Side-chain replacements in a minibinder against an Acidilobus CBS-domain protein

The target is a putative signal-transduction protein with CBS domains from Acidilobus: MSSLSVWTSKVGDVARKNVVSATADATLAEAARLMYTKGTGSVVVVSPEGKVIGIFTERDLSRVVADRVSYDSKLGDLMTKDPVTIRDDEPITKAVELLSTRKIRHLPVVDREGKLVGIITARDIVDITERYLASTGFVSE

The starting design is a 66-residue minibinder: MTEEERLIIMIQAALREIKQIDALPPESQGFEGYARNRAREKELEMRVKQLTEQLIGVREAKAAAQ

A model of the two together, with the target as the first chain:
């Protein structure tokens, strides 16, 4: 009964692999449509080689609406550049640290070459914590 | 009550509220209720993350001390 093994599991083992992404040439309109149709709070921006170069979030969407940015504007000009990422071979405790201390809700997961391979979110940490507590015998009811 | 036990209780309370919000049908919440519930849920998720980090730290410190 190793309750700590959940936290030493690799990020790659729990991250969602079906990540919503786009290139820097995608428009604001296209990014908003992806967020709506895929039901996601973020779009990871990748290079032609698949490396993470940016992220565009609901917070960014709020900003561009407030600034009255043209729907034809490019994600490369609107995105948060060089976002915080985590390697897929790092422990989940590192993901918890980054999501908490950087006050972010979406953490792209990359391989050793910086290529996008997944995403881990604040909700994923909630789900993992719930499973952890259940495994230790502490239950809410 | 130990620090570990206190953190677990706080996390469980937050998790219960998240589950209650998740169980509400979107159409039952009204426009303003939906927005309010989404904001509350995000706040609770942040709280769970912060408390979980603290809990992991407490448990690691105990393991290191044995």
């Amino acid at each position: 009964m190793s309750s700590l093994s959940v936290w030493t599991s690799k990020v790659g083992d729990v991250a969602r692999k079906n990540v919503v992404s786009a290139t820097a040439d995608a428009t604001l309109a296209e990014a908003a449509r992806l967020m709506y149709t895929k039901g996601t709070g973020s779009v990871v921006v990748v290079s032609p080689e698949g490396k993470v170069i940016g992220i565009f979030t609901e917070r960014d969407l709020s900003r561009v609406v407030a600034d009255r940015v043209s729907y034809d504007s490019k994600l490369g000009d609107l995105m948060t550049k060089d976002p915080v990422t985590i390697r897929d071979d790092e422990p989940i405790t590192k993901a918890v640290e980054l999501l908490s201390t950087r006050k972010i809700r979406h953490l792209p997961v990359v391989d050793r070459e910086g290529k996008l391979v997944g995403i881990i979110t604040a909700r994923d940490i909630v789900d993992i914590t719930e499973r952890y507590l259940a495994s230790t015998g502490f239950v809410s009811e | 009550m130990t620090e570990e036990e206190r953190l677990i209780i706080m996390i469980q309370a937050a998790l219960r509220e998240i589950k209650q919000i998740d169980a509400l049908p979107p159409e039952s919440q009204g426009f303003e209720g939906y927005a309010r519930n989404r904001a509350r849920e995000k706040e609770l998720e942040m709280r769970v993350k912060q408390l979980t980090e603290q809990l992991i730290g407490v448990r690691e410190a105990k393991a290191a001390a044995q």

The site is mostly helical. Binder helix 1 lies against target Glu130, Leu133 and the loop around Phe138. Binder helix 2 runs from a charged patch of target Glu58, Arg105 and Arg123, past Ile125 and Thr129, to Trp7 and Tyr132. All structures and effects on binding described here are computed predictions, with no laboratory measurement behind them. Each trial makes one replacement in the reference, meaning the best binder so far.

Trial 1 makes Q50T in helix 2, and predicted binding is essentially unchanged. Glutamine only grazes target Ser100, as does threonine, which suggests that this peripheral position contributes little. The starting design remains the reference.

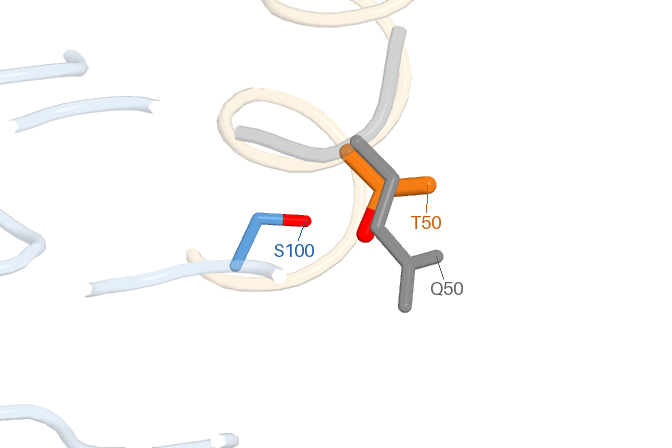
Q50T beside target Ser100, with the old side chain in gray, the new one in orange and target residues in blue. Each close-up shows one of several predicted models, with close polar atoms joined by dashes; the text follows the consensus of the predictions, so the two can differ.

Trial 2 makes T52M in helix 2, and predicted binding is weaker. Binder Thr52 rests against target Trp7 and Thr129 and hydrogen bonds to the latter. The methionine variant cannot be placed reliably on the target, so its contacts are unknown. A longer side chain without a hydroxyl may both crowd the spot and forfeit the bond. Threonine stays.

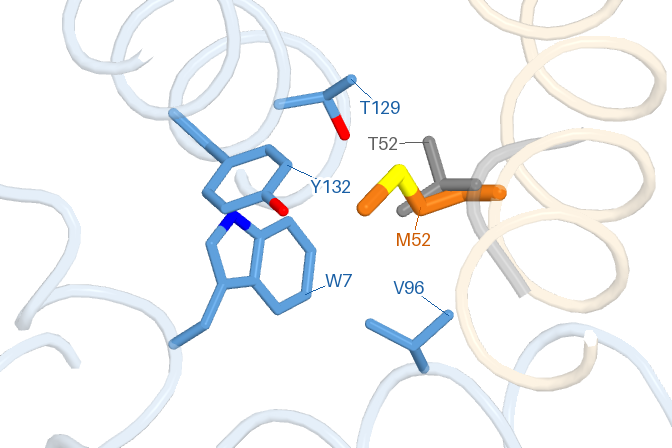
T52M with target Trp7, Val96, Thr129 and Tyr132.

In trial 3, R59I near the end of helix 2 leaves predicted affinity about level. Arginine hydrogen bonds to target Ser3 and Tyr132 and lies against the tyrosine. Isoleucine gives up the bonds and touches target Leu4 and Tyr132, apparently an even exchange of polar for nonpolar contact. The replacement is not kept.

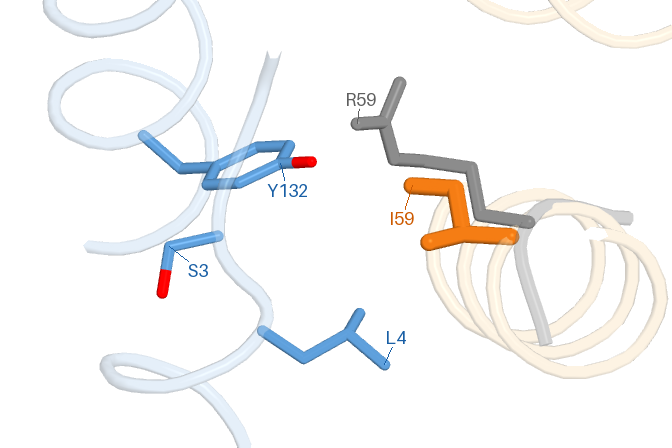
R59I with target Ser3, Leu4 and Tyr132.

Trial 4 makes E53H in helix 2, and predicted affinity increases. Glutamate offers a hydrogen bond to target Ser100, whereas histidine lies across Val96, Glu97 and Ser100. Nearby, the backbone of binder Lys49 gains a hydrogen bond to target Ser100 and binder Ile56 reaches target Val96, although helix 1 loses some contact with the target's Phe138 loop. A closer fit of helix 2 is a plausible cause. E53H enters the reference.

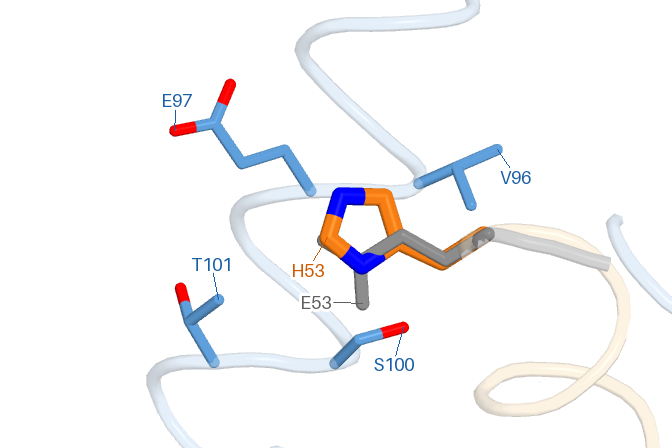
E53H with target Val96, Glu97, Ser100 and Thr101.

With R59L in trial 5, the modelled interaction gets stronger. In the current reference, binder Arg59 touches target Leu4 and Tyr132 and hydrogen bonds to the tyrosine. Leucine keeps both neighbors without the bond. Isoleucine reaches the same pair in trial 3 for no gain, so the contacts alone do not explain the result. Leucine's shape may fit better, or the presence of binder His53 may matter. R59L is carried forward.

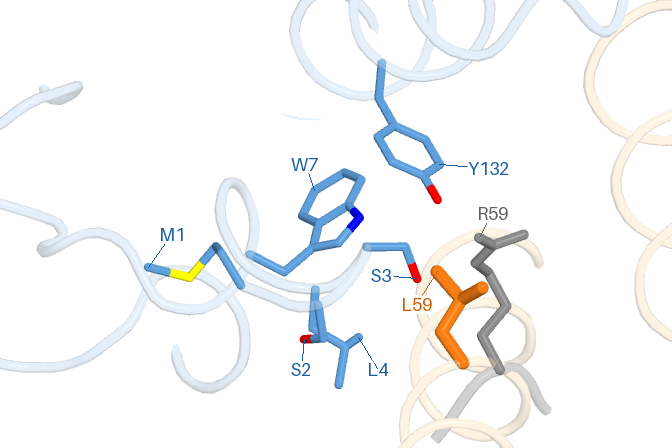
R59L with target Ser3, Leu4, Trp7 and Tyr132.

Trial 6 makes L15I in helix 1, and predicted binding is stronger. Leucine leans on target Glu130, while isoleucine also reaches Val126. Binder Ile18 comes against that valine too, though binder Val48 loses touch with target Thr129. Branching closer to the backbone seems to improve nonpolar packing around target Val126. The reference takes on L15I.

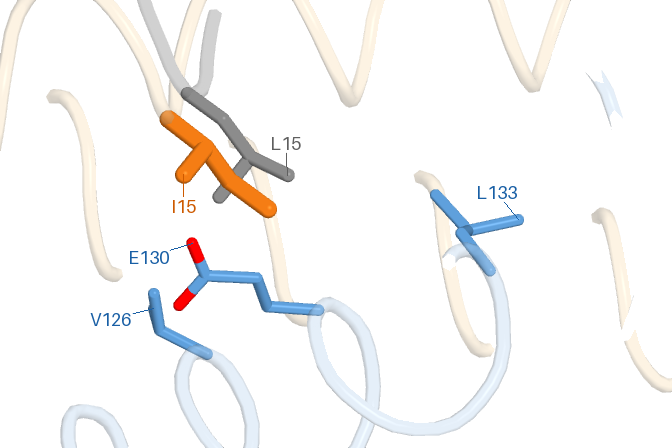
L15I with target Val126, Glu130 and Leu133.

In trial 7, K49V in helix 2 increases predicted affinity by a large margin. Lysine lies against target Leu99 and Ile125 and hydrogen bonds to the Leu99 backbone, while its own backbone bonds to target Ser100. Valine makes neither bond and nestles among target Leu99, Ser100, Ala122 and Ile125. This largely nonpolar pocket probably suits a compact hydrophobic group better than a long side chain whose charge is costly to bury. Binder Met46 also gains contact with target Arg105, and binder His53 a hydrogen bond to target Ser100. K49V is retained.

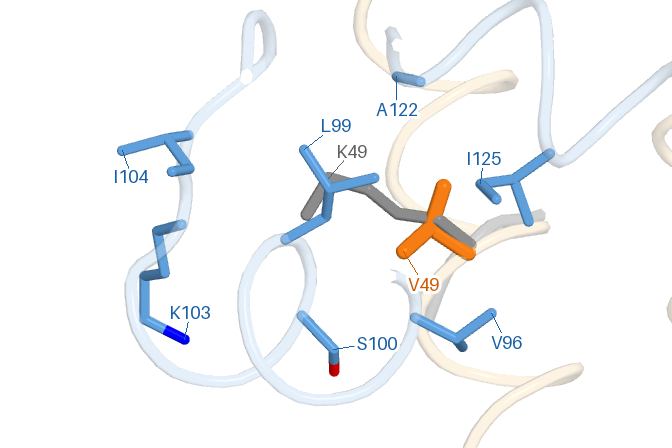
K49V with target Leu99, Ser100, Ile104, Ala122 and Ile125.

Trial 8 makes E45Q in helix 2, and the modelled interaction holds steady. Glutamate forms salt bridges with target Arg105 and Arg123. Glutamine hydrogen bonds to Arg105 and preserves the packing against target Arg123 and Val126, which may be enough to offset the missing charge. The reference keeps glutamate.

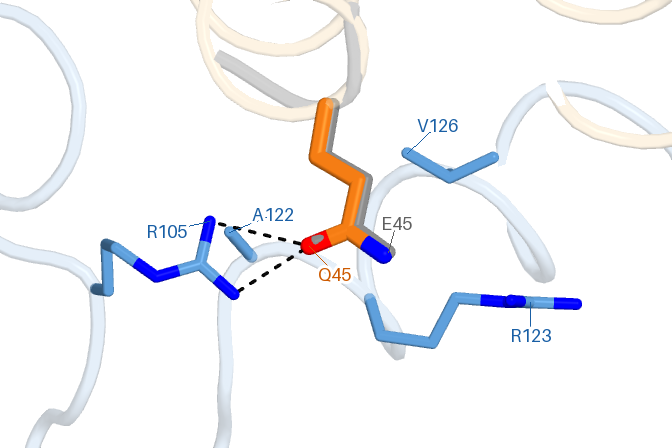
E45Q with target Arg105, Ala122, Arg123 and Val126.

Predicted binding is about the same with H53N in trial 9. Asparagine still touches target Val96 and Ser100, but lacks histidine's contact with Glu97 and its hydrogen bond to Ser100. Those extra interactions therefore look dispensable in this reference. Histidine stays.

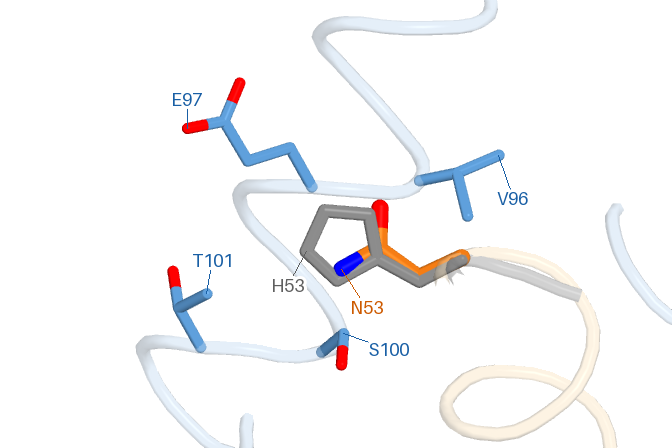
H53N with target Val96, Glu97, Ser100 and Thr101.

Trial 10 makes K19N in helix 1, with no appreciable change in predicted affinity. The salt bridge to target Glu130 becomes a hydrogen bond, and binder Gln12 loses its hold on target Phe138. A neutral polar partner appears to serve this glutamate about as well as a charged one. The replacement is set aside.

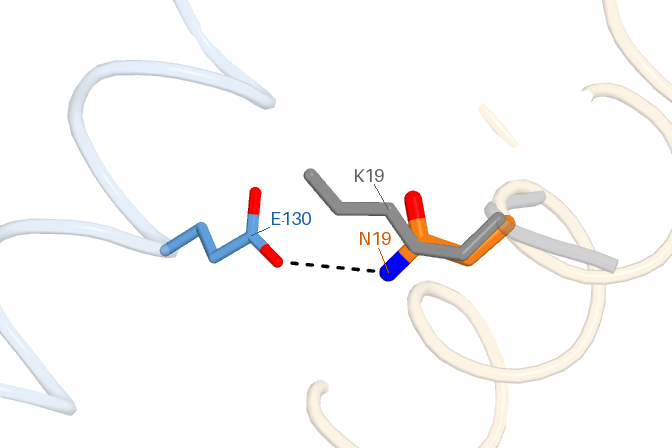
K19N with target Glu130.

In trial 11, E60M near the end of helix 2 leaves the modelled interaction much as it is. Glutamate rests on target Leu4, while methionine only brushes Leu4 and Thr93. The more hydrophobic side chain probably buries too little surface at this edge to help. The reference is unchanged.

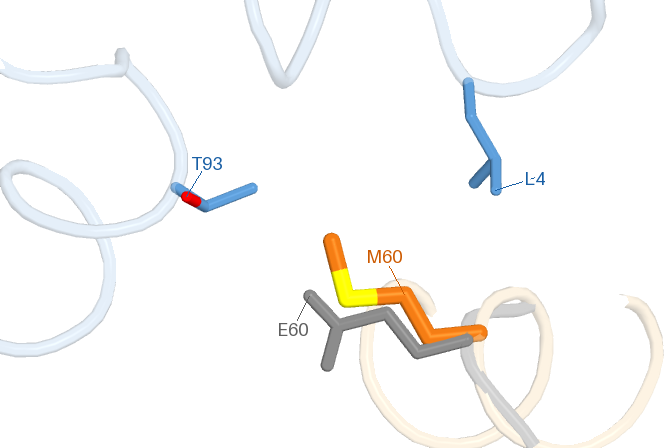
E60M with target Leu4 and Thr93.

Trial 12 makes V49F, and predicted binding is far weaker. Phenylalanine meets the same target residues as valine: Leu99, Ser100, Ala122 and Ile125. On helix 1, however, binder Ile11 parts from target Thr129 and binder Gln12 from target Phe138. The Gln12 contacts also vanish in neutral trials, so they are an unlikely cause. More plausibly, the ring is too bulky for the pocket and disturbs how the binder sits. Valine stays.

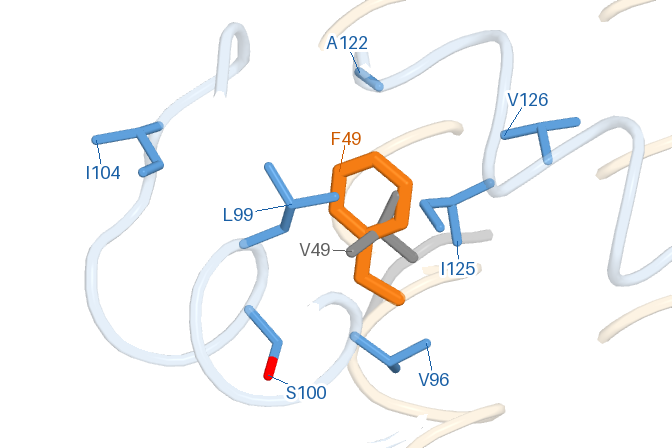
V49F with target Leu99, Ser100, Ala122 and Ile125.

With H53D in trial 13, predicted affinity hardly moves. Like asparagine, aspartate keeps contact with target Val96 and Ser100 while losing the Glu97 contact and the Ser100 hydrogen bond. Since an acid is tolerated here, charge removal is a doubtful explanation for trial 4. What histidine, asparagine and aspartate share, and the starting glutamate lacks, is contact with target Val96. H53D is not adopted.

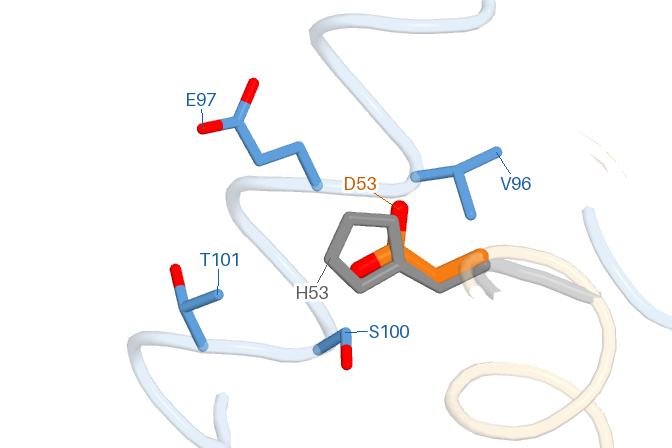
H53D with target Val96, Glu97, Ser100 and Thr101.

Trial 14 makes I56T in helix 2, and predicted binding is comparable to that of the reference. Isoleucine covers target Trp7, Thr93 and Val96, and the smaller threonine keeps the first two. Its similar branched shape may preserve the packing that matters. Isoleucine is kept.

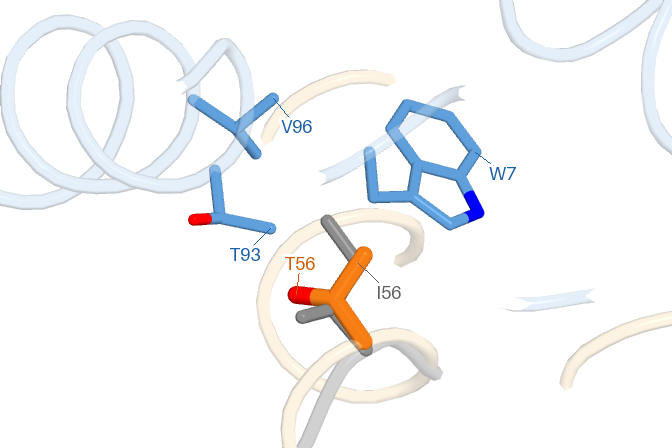
I56T with target Trp7, Thr93 and Val96.

In trial 15, K42Y in helix 2 makes little difference to the modelled interaction. Lysine forms a salt bridge with target Glu58, and its backbone hydrogen bonds to target Arg105. Tyrosine instead hydrogen bonds to Glu58, and both side chains lie along Arg105. Again, a neutral donor seems able to stand in for a charge. Lysine remains.

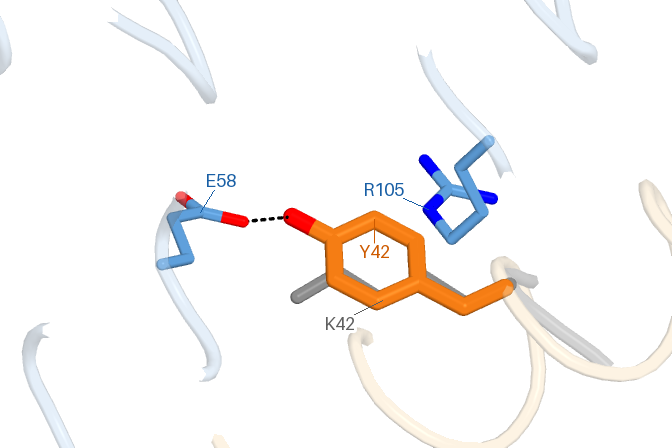
K42Y with target Glu58 and Arg105.

Trial 16 makes M46H in helix 2, and predicted affinity stays about the same. Methionine sits against target Lys103 and Arg105, and histidine against Ser100 and Lys103. Trading one neighbor for another on this polar surface appears to balance out, and the replacement is not carried forward.

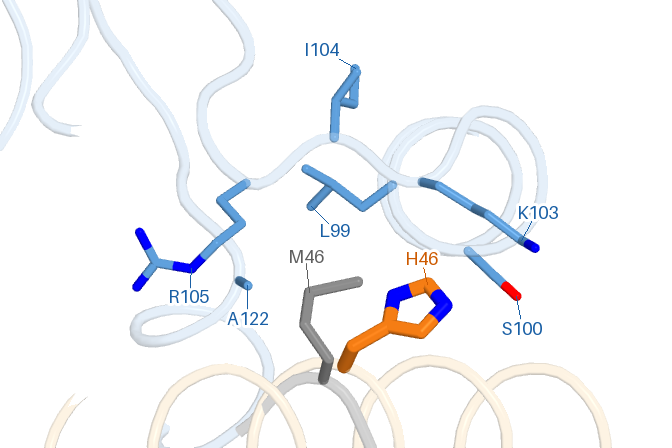
M46H with target Ser100, Lys103 and Arg105.

The best design overall carries L15I/K49V/E53H/R59L, with far stronger predicted binding than the start and a confidently modelled interface: MTEEERLIIMIQAAIREIKQIDALPPESQGFEGYARNRAREKELEMRVVQLTHQLIGVLEAKAAAQ

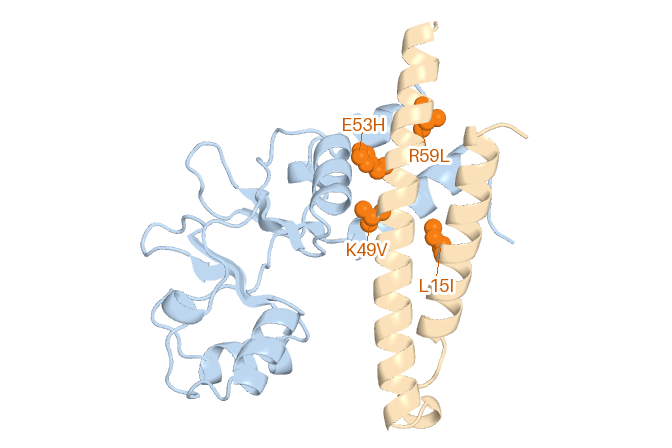
The final complex, with the target in pale blue, the binder in pale orange and the side chains of L15I/K49V/E53H/R59L as orange spheres.

Against this target, the predictions favor closely fitted packing along binder helix 2. Binder position 49 matters most, where a compact hydrophobic valine suits the pocket formed by target Leu99, Ser100, Ala122 and Ile125. They also favor threonine at binder position 52 against target Trp7 and Thr129, a side chain at 53 that lies on target Val96 and Ser100 (histidine, asparagine or aspartate), and leucine at 59 against target Leu4 and Tyr132. On helix 1, they prefer isoleucine at 15, reaching target Val126.

Around this core, binder positions 19, 42 and 45 pair with charged target residues, and each individually accepts a neutral hydrogen-bonding side chain. The replacements tried at binder positions 46, 50, 56 and 60 change little. The predictions argue against lysine or a bulky phenylalanine at 49, methionine at 52 and glutamate at 53.